Nanobody substitutions against a UPF0102 protein

The surface our nanobody covers has two main parts: the face of a helix near the target's N-terminus, and the edge of a strand near its C-terminus. The target is UPF0102 protein DWQ28_09275, from Pseudomonadota. Every structure and binding outcome here comes from computational prediction, with nothing measured.

Target sequence: MIRIIGQRWEVCAAQFLRTREVTTIASNVRSRFGEIDLVALDGDTLVFIEVKFRATSRFGPASFSVTKRQQRRIALTADVFRSQHVEYCHWHCRFDIIGFDQSEGQIRLTWLQAAFYNTE

Starting nanobody: QVQLVESGGGLVQAGGSLRLSCAASGRTSYLAITGWFRQAPGKEREFVAAIDKILEGTYYADSVKGRFTISRDNAKNTVYLQMNSLKPEDTAVYYCAAKDYFFLNFGVGEFDYWGQGTQVTVSS

This is the structural model for those sequences.
Amino acid sequence: MIRIIGQRWEVCAAQFLRTREVTTIASNVRSRFGEIDLVALDGDTLVFIEVKFRATSRFGPASFSVTKRQQRRIALTADVFRSQHVEYCHWHCRFDIIGFDQSEGQIRLTWLQAAFYNTE
Amino acid sequence: QVQLVESGGGLVQAGGSLRLSCAASGRTSYLAITGWFRQAPGKEREFVAAIDKILEGTYYADSVKGRFTISRDNAKNTVYLQMNSLKPEDTAVYYCAAKDYFFLNFGVGEFDYWGQGTQVTVSS
């Protein structure tokens, strides 16, 4: 049930970003290294977004950590995306997490901007 | 800043219907949740219904489920509350409220923007 809603969570995240004037330009971007849930434009910043869902007893950013291995896979996939889209070569890049916490029928969205960095 | 203006209140006989409107102006694109509260004389303000832009859900207090319907017209930045099968206990001042933070908790303190209210009176 919630696993099916997980694909809806990426759509919900894109809907939220639209309310913040952040435009999704790609979704489910894949490379041989990994996958990025959403790619978006926030002003002049190219943003790579991981979308997470947690059924948890508490709300907050501590429930949305990304392992160093996953960070590396996302960063490599982001490099592939940038190499294929020369129009973004001058843009600042950012890695965000959008998390949805559900507890007792209550849902909270957390947007962690610059949640990790590309340590090339 | 967001401004909310309610309209459509009035006097109606029990069993009747009214449609309330909440017109939003200002930075309305930032609003994640818009809803309705009501306050009868001598009582605390209570949640009635809400609609959200993120999950595209509608939410209702148990006392109004099946009788009231909340809807949104995004082109007009307006949220509607269709109230059918009205009862004298629905008599109250109805307030439109909104917030730009996405949290599906409908406590009065969770809402940042409020209208001035519109009176609904249901005669027996």
């Amino acid at each position: 049930m919630i696993r099916i809603i997980g694909q809806r969570w990426e759509v919900c995240a894109a809907q939220f970003l639209r309310t913040r004037e952040v435009t999704t330009i790609a979704s489910n971007v894949r490379s041989r290294f990994g996958e990025i849930d959403l790619v978006a434009l926030d002003g002049d910043t190219l943003v790579f977004i991981e979308v997470k869902f947690r059924a948890t007893s508490r709300f907050g950013p501590a429930s949305f950590s990304v392992t160093k291995r996953q960070q590396r896979r996302i960063a490599l996939t982001a490099d592939v995306f940038r190499s294929q889209h020369v129009e973004y070569c001058h843009w600042h890049c950012r890695f965000d997490i959008i998390g949805f916490d559900q507890s007792e029928g209550q849902i909270r969205l957390t947007w962690l901007q610059a949640a990790f960095y590309n340590t090339e | 800043q967001v401004q909310l203006v309610e309209s459509g209140g009035g006097l109606v006989q029990a069993g009747g219907s009214l449609r309330l409107s909440c017109a939003a102006s200002g930075r309305t694109s930032y609003l994640a949740i818009t809803g309705w509260f009501r306050q009868a004389p001598g009582k605390e303000r209570e949640f009635v219904a809400a609609i959200d832009k993120i999950l595209e859900g509608t939410y209702y207090a148990d006392s109004v489920k099946g009788r009231f319907t909340i809807s949104r017209d995004n082109a007009k930045n307006t949220v509607y509350l269709q109230m059918n099968s009205l009862k004298p206990e629905d008599t109250a001042v109805y307030y439109c409220a909104a917030k730009d933070y996405f949290f599906l908790n409908f406590g009065v303190g969770e809402f940042d923007y409020w209208g001035q209210g519109t009176q609904v009176t249901v005669s027996s």

Numbering is sequential along each chain, without antibody conventions. At the start, the binder's CDR1 and CDR2 loops meet the helix, with Y30 against target R20 and I54 against target C12 and F16. In CDR3, binder F102 and L104 form backbone hydrogen bonds with target L109 and I107. Each design alters the best one so far, which we call the reference.

Design 1. I54V, in CDR2, is predicted to be strongly beneficial. Valine keeps isoleucine's packing against target C12 and F16, and adds contact with target F100 and a backbone hydrogen bond to target Q15. Binder E56 trades its hydrogen bond to Q15 for packing. Being one carbon smaller, valine may let the loop settle better against the helix. This becomes the reference.

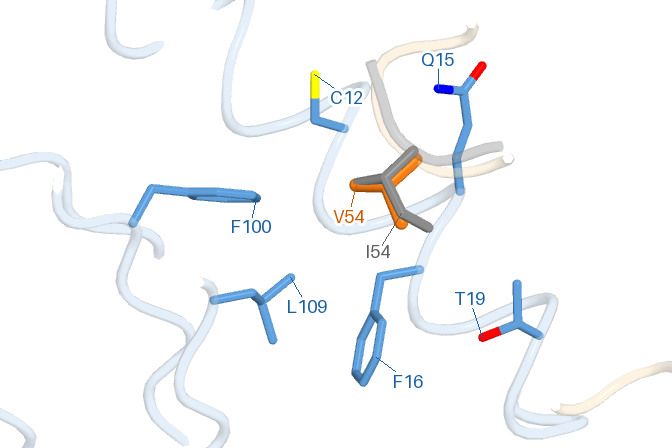
I54V near target C12, Q15, F16 and F100, with the old side chain gray, the new one orange and target residues blue. Throughout, dashed lines are the polar contacts of just the one model drawn; the text follows the consensus of the predictions, so the two can differ.

Design 2. For F102S, in CDR3, the prediction is strongly deleterious. Phenylalanine rests against target I107 and L109, while serine yields no reliable binding geometry. A small polar group probably cannot replace the ring on that hydrophobic patch. We keep F102.

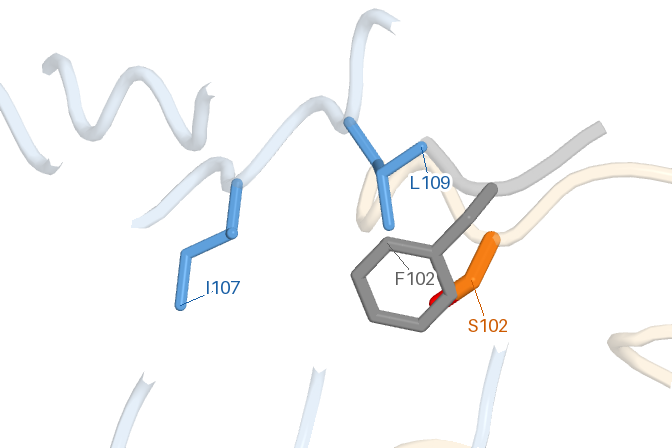
F102S overlaid on the reference pose, beside target I107 and L109.

Design 3. Next door, F103E is predicted to be deleterious. The ring lies against target Q106 and R108, whereas glutamate only grazes target I107. Lost packing may be the cost, despite a new hydrogen bond from binder S29 to target E21. The reference stands.

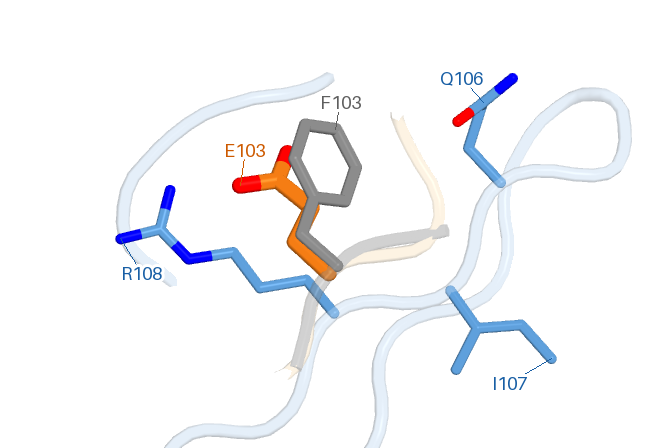
F103E with target Q106, I107 and R108.

Design 4. A32V, in CDR1, together with F103E is predicted to be beneficial. Alanine has no consistent contact, but valine reaches target T19. E103 now packs against target R108, a compatible charge, though it lacks the ring's contact with Q106. Since F103E alone is unfavorable, we can infer that the larger residue at 32 drives the gain, perhaps in cooperation with the glutamate. Both substitutions enter the reference.

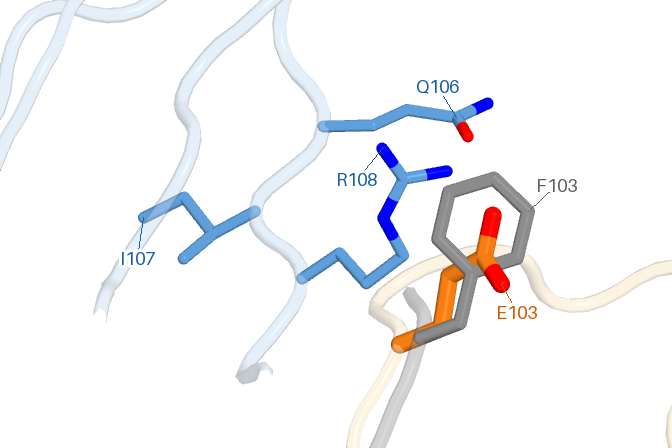
The F103E site of this pair, with target Q106, I107 and R108.

Design 5. Combining L55M in CDR2 with G107A in CDR3 gives a neutral prediction. Flexible, hydrophobic methionine preserves leucine's contacts with target W9 and C12 and also reaches target I107. Binder position 107 makes no lasting contact either way. The extra reach brings no evident advantage, and neither substitution is kept.

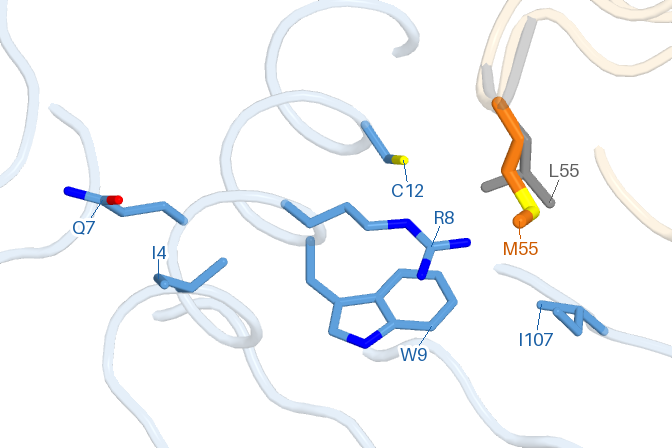
L55M near target W9, C12 and I107.

Design 6. Y101F, in CDR3, is predicted to be strongly deleterious. Tyrosine only brushes target R20, yet removing its hydroxyl leaves the model without a dependable pose. The contacts do not explain this, and the reference is unchanged.

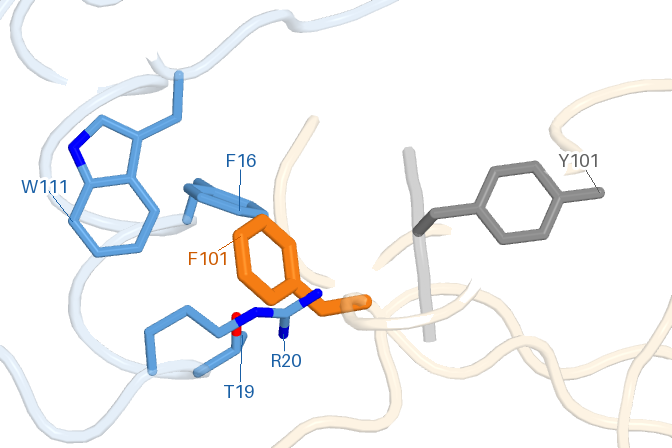
Y101F superimposed on the reference pose, near target F16, T19, R20 and W111.

Design 7. The CDR2 pair K53R and V54D is predicted to be highly deleterious. In the reference, K53 lies against target T19 and V54 against target C12, F16 and F100; the variant cannot be placed with confidence. Putting a charge into valine's hydrophobic site is a plausible cause, but arginine may contribute. Both are dropped.

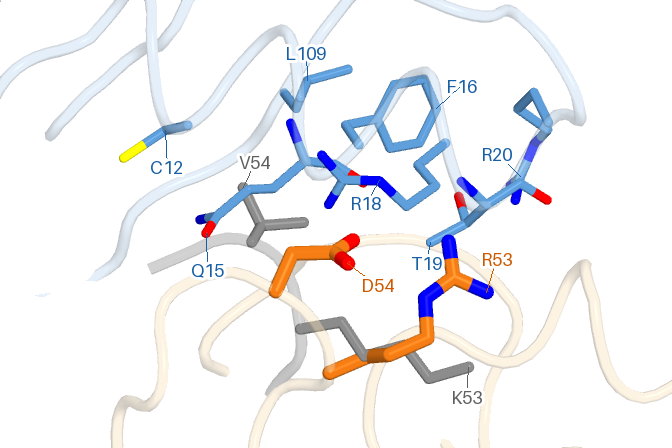
K53R and V54D laid onto the reference pose, with target C12, Q15, F16 and T19.

Design 8. K53S with N105L, in CDR3, also comes out strongly deleterious in the prediction. Lysine packs against target T19 and asparagine against target Q106, but with serine and leucine the binding mode is uncertain. One substitution shortens a side chain and the other removes a polar amide. We cannot separate their effects, and keep neither.

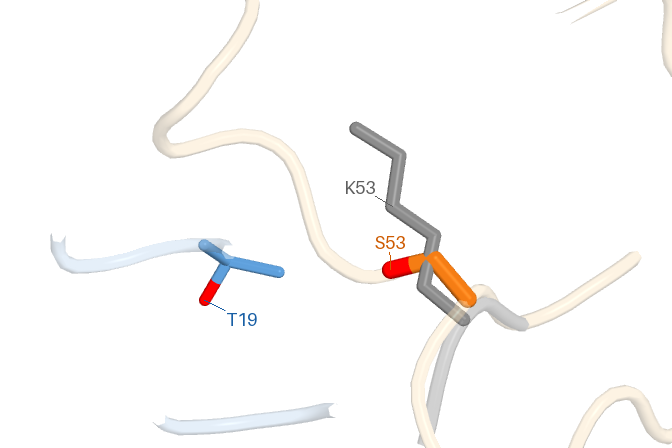
K53S overlaid on the reference pose, next to target T19.

Design 9. L104N, in CDR3, is predicted to be strongly deleterious. Leucine both packs against target I107 and pairs with its backbone, while asparagine gives no trustworthy pose. The two are similar in size, so the polar amide probably suits this hydrophobic neighbor poorly. Leucine stays.

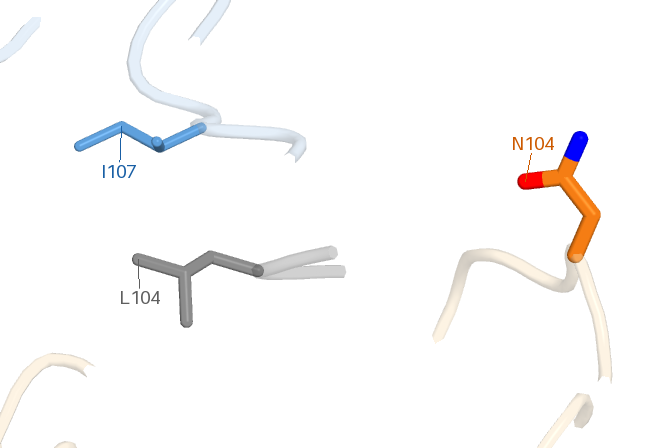
L104N superimposed on the reference pose, beside target I107.

Design 10. In CDR1, the predicted effect of Y30S is strongly deleterious. Serine retains the backbone hydrogen bond to target R20 but loses tyrosine's packing against R20 and target E21. Serine may be too short for this site, although the contacts alone cannot establish the cause. We retain Y30.

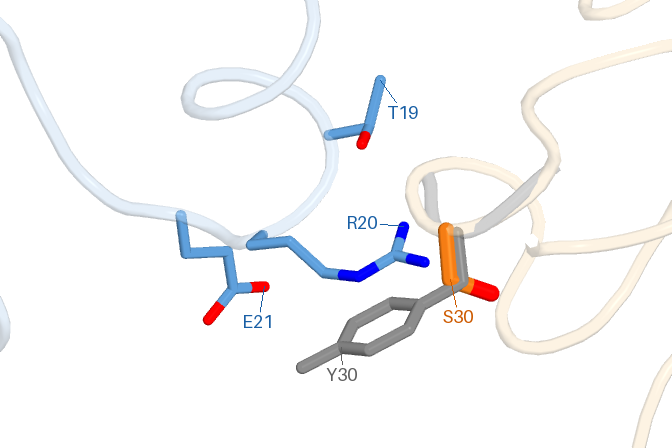
Y30S with target T19, R20 and E21.

Design 11. Y30F plus F102G is predicted to be highly deleterious. The reference has Y30 on target R20 and E21, and F102 across target I107, R108 and L109; the variant has no convincing placement. Losing the ring at 102 could suffice, as design 2 suggests, so Y30F cannot be judged separately. Neither goes forward.

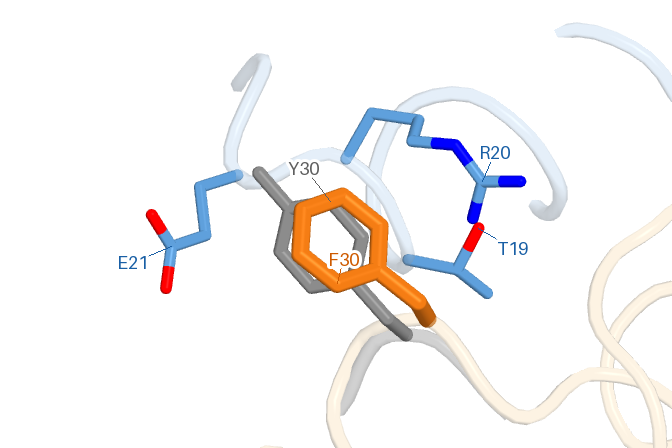
Y30F laid onto the reference pose, near target T19, R20 and E21.

Design 12. V32T is predicted to be neutral. Contact at this position shifts from target T19 to target F16, and binder F102 loses its packing against target I107. Threonine shares valine's branched shape, which may matter more here than polarity. With no gain, valine remains.

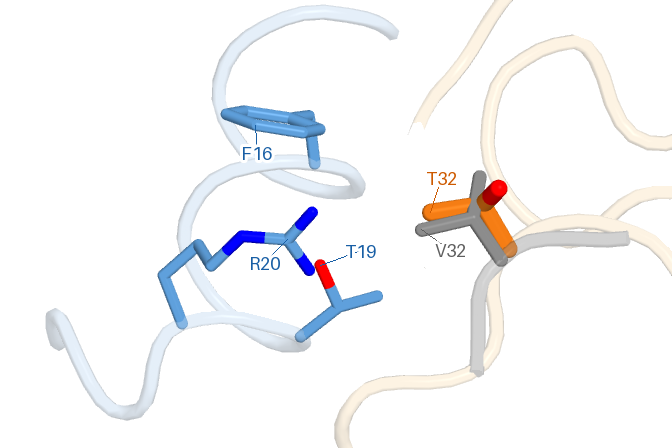
V32T with target F16, T19 and R20.

Design 13. With L104S, the prediction is strongly deleterious. Leucine's packing and backbone bond with target I107 give way to an unresolved binding mode. Serine has the same backbone groups, which suggests that the side chain helps hold them in place. The reference stands.

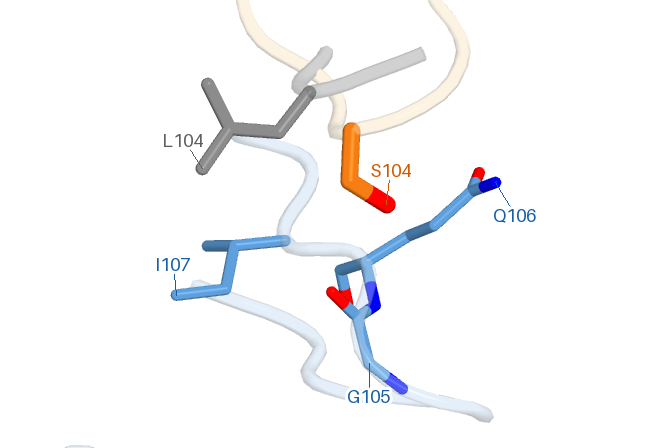
L104S overlaid on the reference pose, near target G105, Q106 and I107.

Design 14. L104F is predicted to be strongly deleterious as well. Phenylalanine merely skims target Q106 and I107, without leucine's backbone bond. Binder F102 also loses its backbone bond to target L109, and binder V54 its contact with target F100. The bulkier ring seems to disturb the strand pairing, so hydrophobicity alone appears insufficient. We keep leucine.

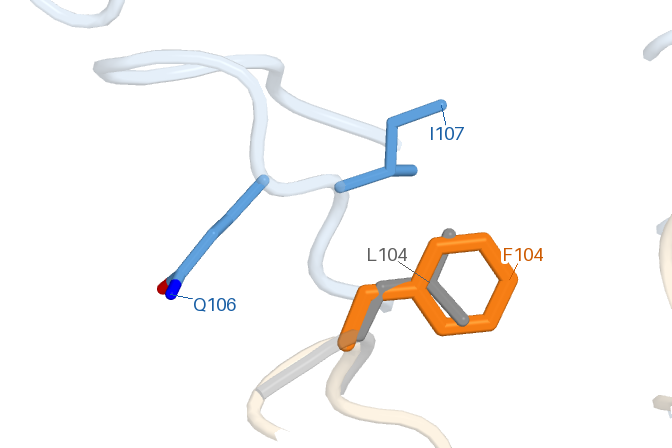
L104F beside target Q106 and I107.

Design 15. For V54F, the model predicts a strongly deleterious effect. Valine fits against target C12, F16 and F100 and bonds through its backbone to Q15, whereas phenylalanine produces no reliable pose. A site that prefers valine to isoleucine probably lacks room for a ring. V54 stays.

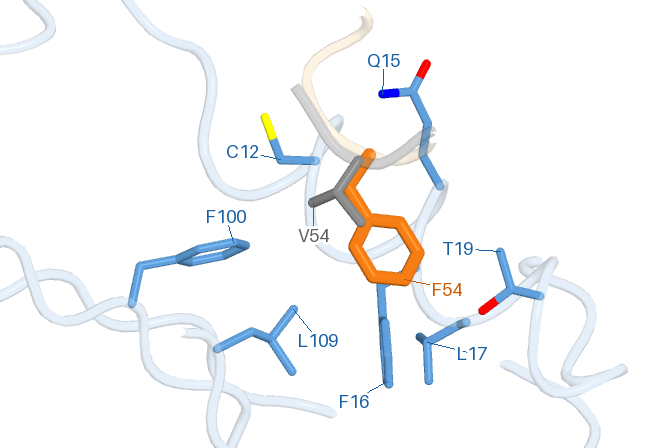
V54F superimposed on the reference pose, with target C12, Q15, F16 and F100.

Design 16. Y30K with Y101F is predicted to be neutral. Lysine keeps the backbone hydrogen bond to target R20 but loses the packing against R20 and E21, and F101 brushes R20 as tyrosine does. Yet Y101F alone is strongly deleterious in the model, and Y30S loses the same packing. Lysine may compensate somehow, but the contacts do not show how. Neither substitution is adopted.

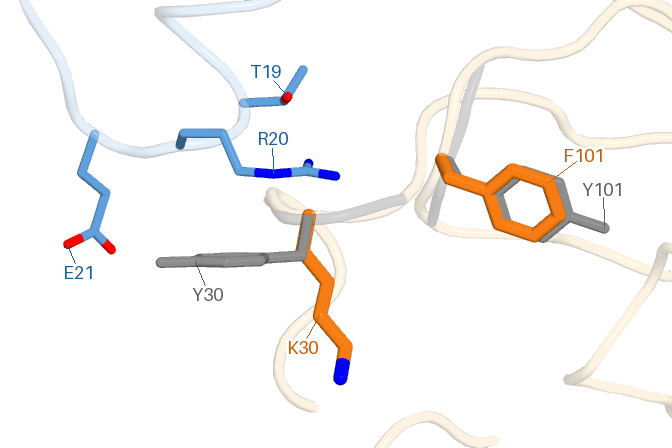
Y30K and Y101F with target T19, R20 and E21.

The best overall is design 4, carrying A32V, I54V and F103E. Its interface is modelled with confidence, and it is predicted to be far better than the starting nanobody.

Final nanobody: QVQLVESGGGLVQAGGSLRLSCAASGRTSYLVITGWFRQAPGKEREFVAAIDKVLEGTYYADSVKGRFTISRDNAKNTVYLQMNSLKPEDTAVYYCAAKDYFELNFGVGEFDYWGQGTQVTVSS

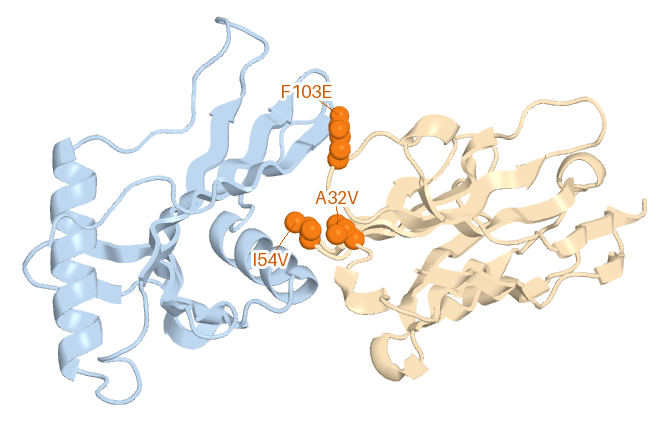
The final complex, with the target pale blue, the binder pale orange and side chains that differ from the start as orange spheres.

So what does this target want? On the helix, the predictions favor compact, branched side chains: valine at binder 54 against target C12, F16 and F100, and valine or threonine at binder 32 near target T19 and F16. Binder 55 appears to accept leucine or methionine against target W9 and C12. Along the strand, they favor phenylalanine at binder 102 and leucine at 104, combining hydrophobic packing with backbone bonds to target L109 and I107. Glutamate at binder 103 is supported only alongside the substitution at 32.

Near target R20, the predictions favor keeping binder Y30 and Y101, although the K30 and F101 pair does about as well. Binder K53 and N105 are best retained too, on weaker evidence, since neither changes alone. The predictions argue against serine at binder 30, bulk or probably charge at 54, loss of the ring at 102, and polar or aromatic replacements at 104.